Side-chain swaps in a nanobody modelled against a YigZ family protein

The target was a YigZ family protein from a Clostridiales bacterium.

Target sequence: MEFAKTNEIVEKKSKFLGFLLECEDEETIKKALECLKKEHKKANHICWAGRMKSPFFEKAVDDGEPSGTAGRPILGVMQKKDKQNACIFVVRYFGGIKLGAGGLVRAYAKVAADLLQ

Starting nanobody, numbered sequentially along the chain: QVQLQESGGGLVQAGGSLRLSCAASGRTSSIIVMGWFRKAPGKEREFVAAIILGLDVTYYADSVKGRFAFSRDNAKNTVYLQMNSLKPEDTAVYYCVADLDGSSSSASGFDDDYWGQGTQVTVSS

Predicted starting complex, target first:
Amino acid sequence: MEFAKTNEIVEKKSKFLGFLLECEDEETIKKALECLKKEHKKANHICWAGRMKSPFFEKAVDDGEPSGTAGRPILGVMQKKDKQNACIFVVRYFGGIKLGAGGLVRAYAKVAADLLQ
Amino acid sequence: QVQLQESGGGLVQAGGSLRLSCAASGRTSSIIVMGWFRKAPGKEREFVAAIILGLDVTYYADSVKGRFAFSRDNAKNTVYLQMNSLKPEDTAVYYCVADLDGSSSSASGFDDDYWGQGTQVTVSS
Repeated sequence: MEFAKTNEIVEKKSKFLGFLLECEDEETIKKALECLKKEHKKANHICWAGRMKSPFFEKAVDDGEPSGTAGRPILGVMQKKDKQNACIFVVRYFGGIKLGAGGLVRAYAKVAADLLQ
Repeated sequence: QVQLQESGGGLVQAGGSLRLSCAASGRTSSIIVMGWFRKAPGKEREFVAAIILGLDVTYYADSVKGRFAFSRDNAKNTVYLQMNSLKPEDTAVYYCVADLDGSSSSASGFDDDYWGQGTQVTVSS
């Protein structure tokens, strides 16, 4: 699976790895998610958001993060930047220091924003 | 370092409206995220709405999208949550939250978010 761009940030010792997938169908998203799950077996969360124009698709997934703290921030950034026909995945490895809800929002949004610069 | 004061809660009939305010004071220039969360009895704390200030990104939980509107007044360091078409399911204590840039220096295992004391919203059927 080839991603258009990847990045990494560290917040409170947690590692957030970002992956930008350009895609035009939901099956490609599913394949990418399975690849990431296999490559990142020790990850605590693989959160994501995706947007496609035709057929219309919009989804945000928190994957065990508190509701609204991961996938929604990613989607919000994609919407603000008018990024379509794409999916952003963020793989998190917990670093031993708990982020609060606002801190999670900031971290996931930052990964997404940096990928779309 | 940052203090948050919520106001605007109360009792309202289903279909009604309320406007919550959250005024921030202290080191407000370091705030990166402001948002609203709510807690109903017997449920986990739930995200409602947030703004990521450096990116000017505002977003909402699915359950409130189209009914709630988040706005801010930068001159007053205040954010607002306009809540329209209220439902009994919206009944909760609503908390304002702020997250600050540069909090990495306090890496002792404590949550760096700042929370208000909450304001009760009760929606009767």

All structures were computed, and the binding outcomes are predictions drawn from them rather than measurements.

The first design made the binder swaps D99P, S104G, S106G and D113P in CDR3 and ranked far lower than the start. No reliable pose emerged. Binder D99 had formed a salt bridge with target R106, and D113 had hydrogen-bonded to the target backbone at A101, G102 and G103. Proline can replace neither carboxylate, a likely cost.

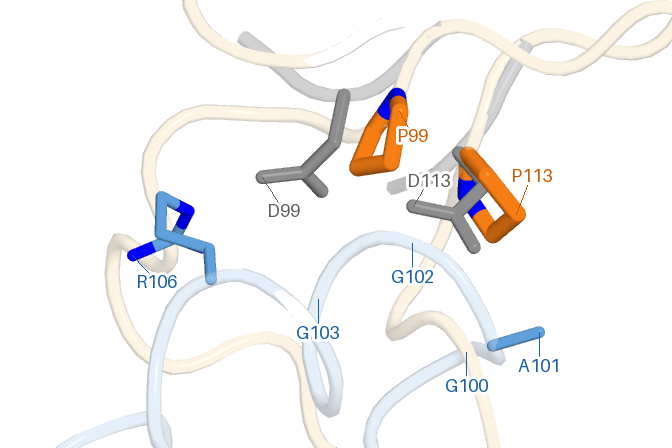
D99P and D113P laid onto the earlier pose near target G100 to G103 and R106, with old side chains gray, new ones orange and target residues blue. These views use one predicted model apiece and draw its polar contacts as dashes; the text counts only contacts that most of the models share.

Y59L in CDR2 with G102S in CDR3 was expected to enhance affinity and became the current lead. The tyrosine had rested against target R72, P73 and V105, whereas the smaller leucine met P73 and G76. The new serine only grazed target R106. This comparison could not apportion the gain.

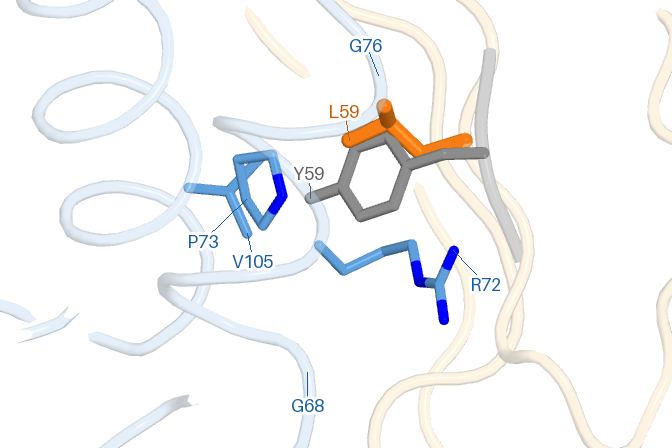
Y59L beside target R72, P73, G76 and V105.

Adding F110E in CDR3 strengthened the modelled interaction, and the swap was kept. Phenylalanine had scarcely reached target K12 and K98, while glutamate made a backbone hydrogen bond to K12. Binder S105 also bonded to that lysine, and binder D111 settled against target L99 and G100. An acidic residue plausibly suited the nearby positive charges.

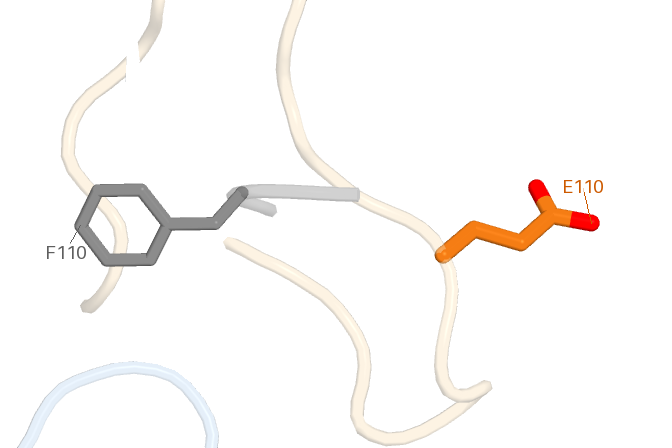
F110E, with the old binder laid onto the new pose.

With D56Y, S106Q, E110A and D111L, the nanobody was much less likely to bind, by the model. CDR2 lost the salt bridge from D56 to target K80, and CDR3 lost the bond from E110 to target K12. Removing three carboxylates near target lysines probably hurt.

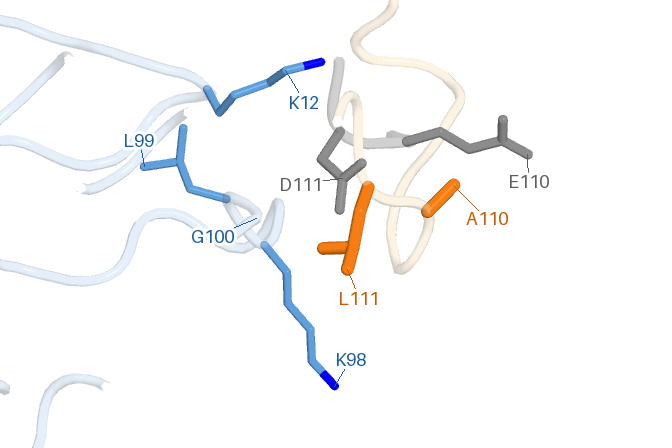
D111L and E110A near target K12, K98, L99 and G100.

The combination V57R, D99V, S105A and E110F was far inferior by the score. In a different pose, binder residue 57 left target G76 and K80 and placed its new positive charge near target R72. The salt bridge from binder residue 99 and both replaced hydrogen bonds to target K12 disappeared, suggesting a poorer polar match.

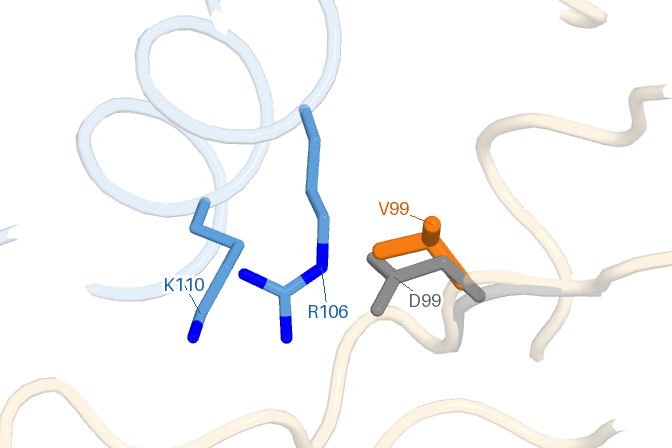
D99V near target R106 and K110, with the old binder laid onto the new pose.

Two CDR2 swaps, I52M and L55F, were expected to reduce affinity sharply. Both kept their partners among target V105, A109 and A113, and phenylalanine added K110. However, binder V33 lost target V105, and CDR3 lost bonds to target E11 and K12. The longer or bulkier side chains may have displaced neighboring loops.

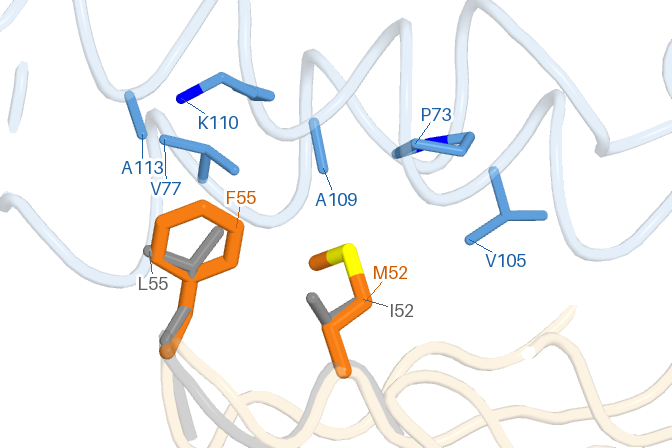
L55F and I52M near target V105, A109, K110 and A113.

The reversion L59Y ranked lower. Leucine lay against target R72 and P73 in the current lead; tyrosine kept both, added V105 and bonded to the G68 backbone. Yet binder F37 lost target T69, and binder D111 lost target L99 and G100. This single swap supported leucine, perhaps because it let other regions sit closer.

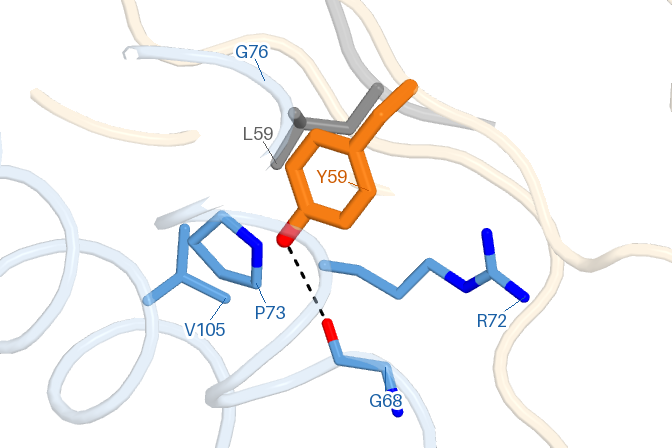
L59Y beside target G68, R72, P73 and V105.

L55Q, S102N, S106G and D111L together weakened the modelled interaction. The polar glutamine retained target A113 but not A109. Binder residue 102 gave up the hydrogen bonds it had by then made to target E11 and R106, L111 barely reached the target, and binder D112 lost its salt bridge to target K12.

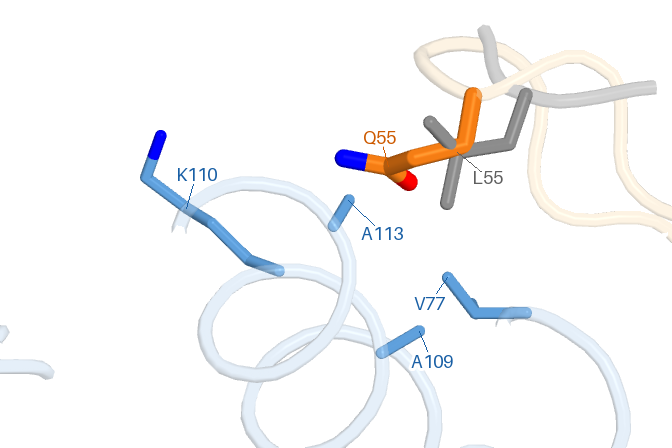
L55Q near target V77, A109, K110 and A113.

D113H alone made binding much less likely, by the model. Aspartate had bonded to the backbone of target A101 to G103, at the start of a helix, where exposed amide groups generally welcome a negative charge. Histidine bonded instead to the backbone of target L99, apparently a poor substitute in this pose.

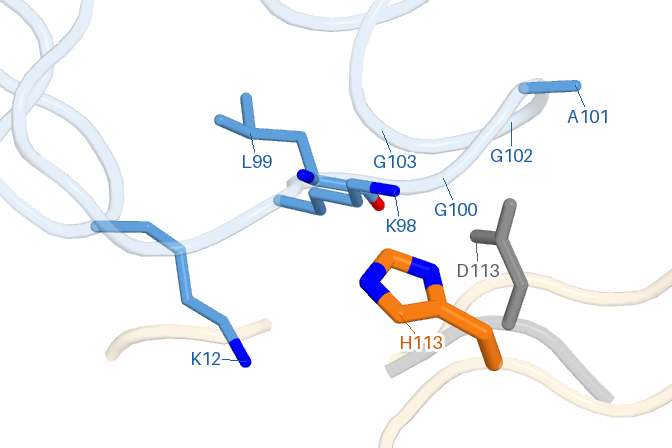
D113H beside target L99 to G103.

The CDR1 swap V33N ranked far lower. Valine had nestled against target V105 and R106, and the variant could not be placed with confidence. A polar amide probably fitted badly against that hydrophobic surface.

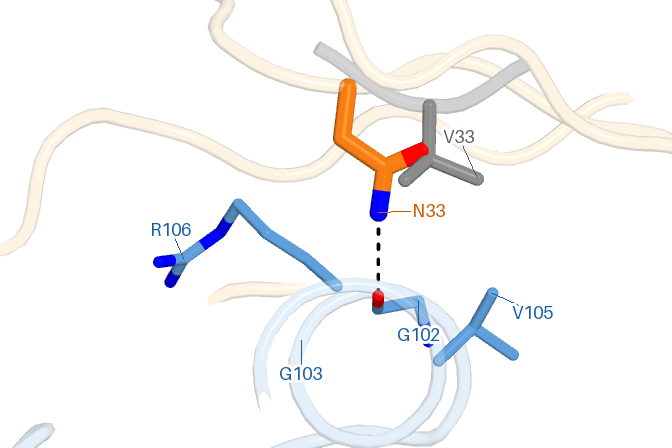
V33N near target G102, G103, V105 and R106.

S102Q left predicted affinity about the same. Serine's hydrogen bonds to target E11 and R106 gave way to a glancing contact with K12, and binder S105 lost its bond to that lysine. These bonds therefore seemed dispensable.

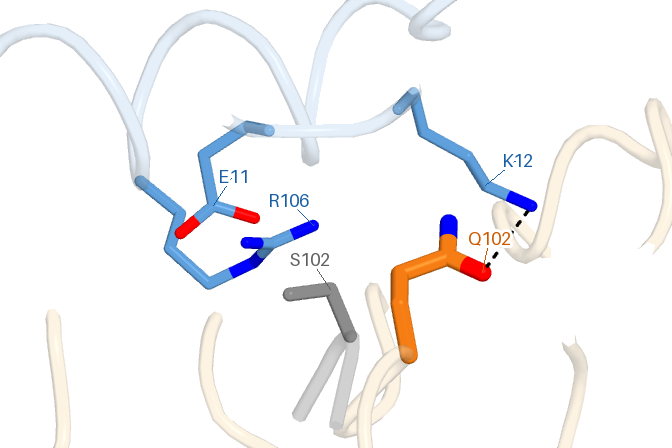
S102Q near target E11, K12 and R106.

Pairing L100V with D113H greatly weakened the modelled interaction. Binder L100 had been marginal to the interface, and valine made no lasting contact. Histidine again lacked aspartate's bonds to the target helix, and binder D99 lost its salt bridge to target R106. The result resembled that of D113H alone.

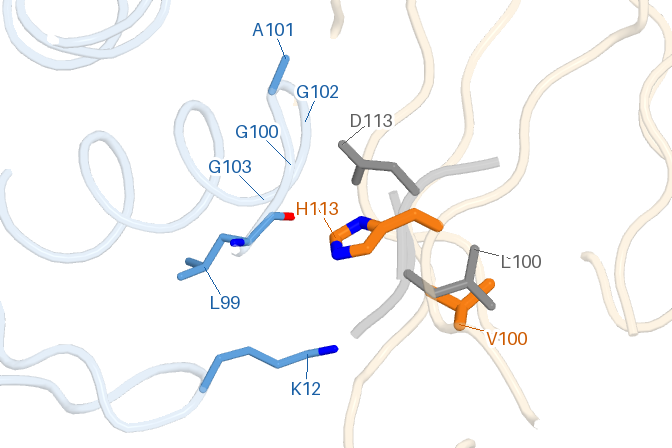
D113H and L100V near target K12 and L99 to G103.

D111Y was inferior by the score. Tyrosine kept target L99 and G100 and added K98, but binder V33 parted from target V105, and CDR3 bonds to target E11 and K12 vanished. The wider contact may not have repaid the lost charge or the disturbance elsewhere.

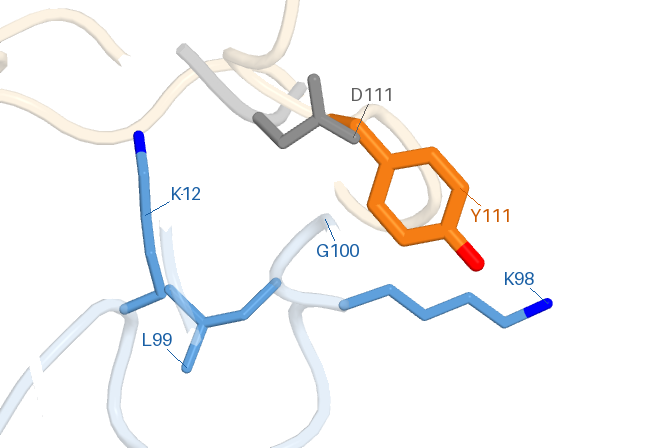
D111Y beside target K12, K98, L99 and G100.

With S102T, the ranking was essentially unchanged, and the current lead stayed. Like glutamine, threonine merely brushed target K12 and lacked the bonds to E11 and R106, again suggesting that they mattered little.

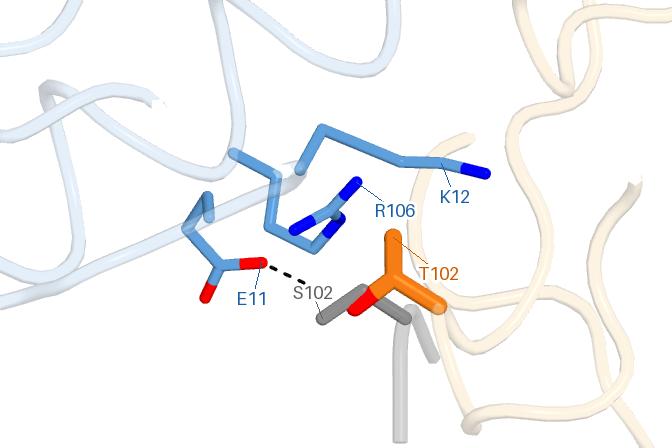
S102T near target E11, K12 and R106.

A design carrying I52V, D99Y, A107S and D113H was more likely to bind, by the model, and became the current lead. The pose shifted. Binder V52 met target R106 instead of V105 and A109, and Y99 lay against target A101 and G102 without the former salt bridge. Binder S107 and H113 made no stable contact. Binder I32 and V33 gained target G102, and framework F47 gained target R72, while framework F37 lost target T69 and A101. Tyrosine covering the helix start may have made D113 unnecessary, although no design isolated that effect.

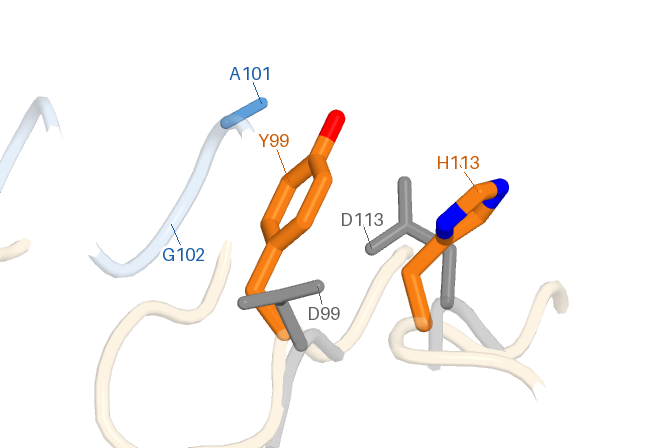
D99Y and D113H with target A101 and G102, the old binder laid onto the new pose.

L55N, T58D, L59F and Y99R were expected to reduce affinity greatly. The model found no dependable pose. The swaps replaced binder L55 against target A109 and K110, L59 against target R72 and P73, and Y99 against the helix start. Disrupted packing was a plausible cause, but no single swap could be blamed.

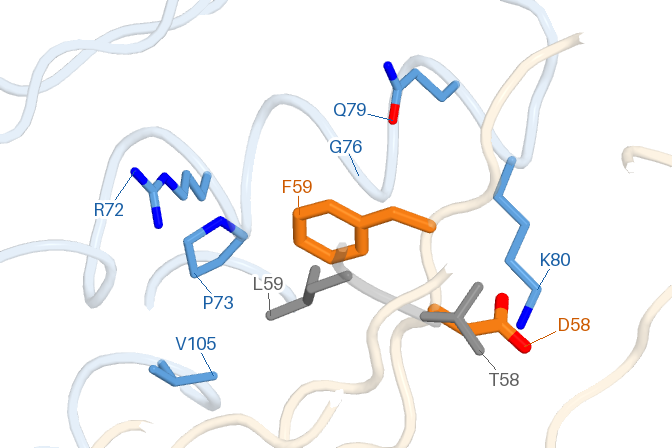
L59F and T58D near target R72, P73, G76 and K80.

Restoring two starting residues through V52I and L59Y gave a design that ranked far lower. Isoleucine touched target V105 instead of R106, and tyrosine kept leucine's partners. Binder D56 regained its salt bridge to target K80, but V33 lost target G102 and L55 lost target K110. The shifted pose may have had less room for larger side chains.

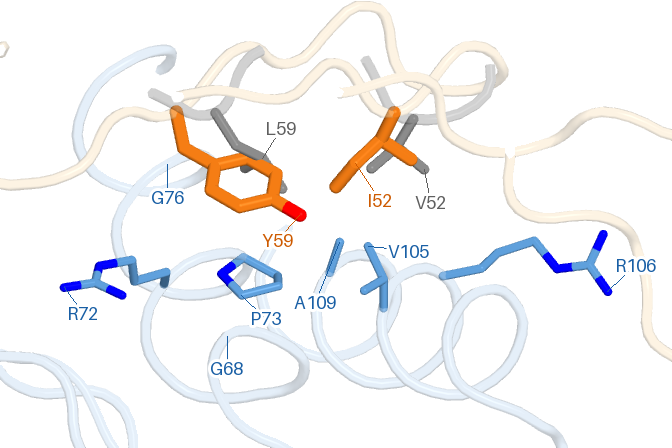
L59Y and V52I near target R72, P73, V105 and R106.

S103L with S104Q made little difference to the modelled interaction and was not kept. Leucine gained contact with target K12, while binder residue 104 lost its faint contact with target K12 and I97. Extra packing here seemed to offer little.

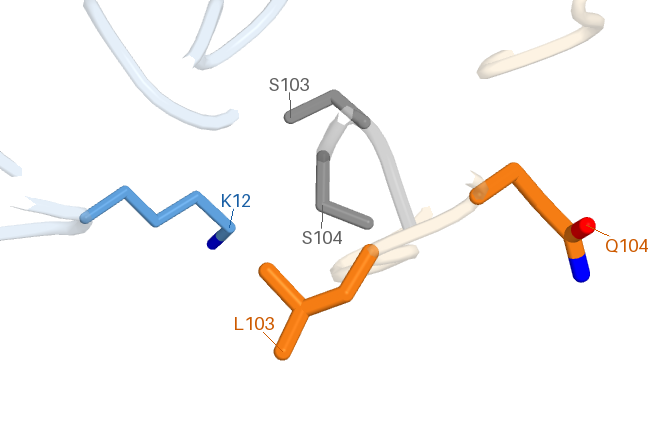
S103L and S104Q near target K12, with the old binder laid onto the new pose.

The best design overall carried I52V, Y59L, D99Y, G102S, A107S, F110E and D113H. It ranked far higher than the start, and its interface was predicted with confidence.

Final sequence: QVQLQESGGGLVQAGGSLRLSCAASGRTSSIIVMGWFRKAPGKEREFVAAIVLGLDVTLYADSVKGRFAFSRDNAKNTVYLQMNSLKPEDTAVYYCVAYLDSSSSSSSGEDDHYWGQGTQVTVSS

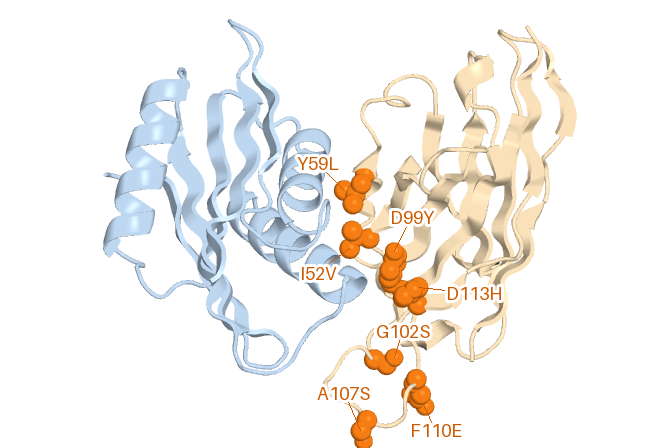
The final complex, with the target pale blue, the binder pale orange and side chains that differ from the start as orange spheres.

The predictions favored a binder that covered the target's helical surfaces at R72 to K80 and A101 to K110 with mostly aliphatic side chains. Binder I32, V33 and V52 covered target G102, V105 and R106, L55 met target A109 and K110, and V57 and L59 lay along target R72 to V77. The helix start at target A101 was served by binder D113 in the earlier pose and by aromatic Y99 in the final one. Acidic binder residues appeared useful near basic target residues: E110 helped on its own, and D101 paired with target R106, despite lying near target E11. Binder K65 supplied an opposite pairing with target E58.

The predictions disfavored asparagine at binder position 33, tyrosine at 59 or 111, and combinations that enlarged residue 52 or made residue 55 polar. Losing D113 was tolerated only in the combination that shifted the pose. Added contacts at one position were often no advantage, particularly when binder V33 lost its hold on target V105.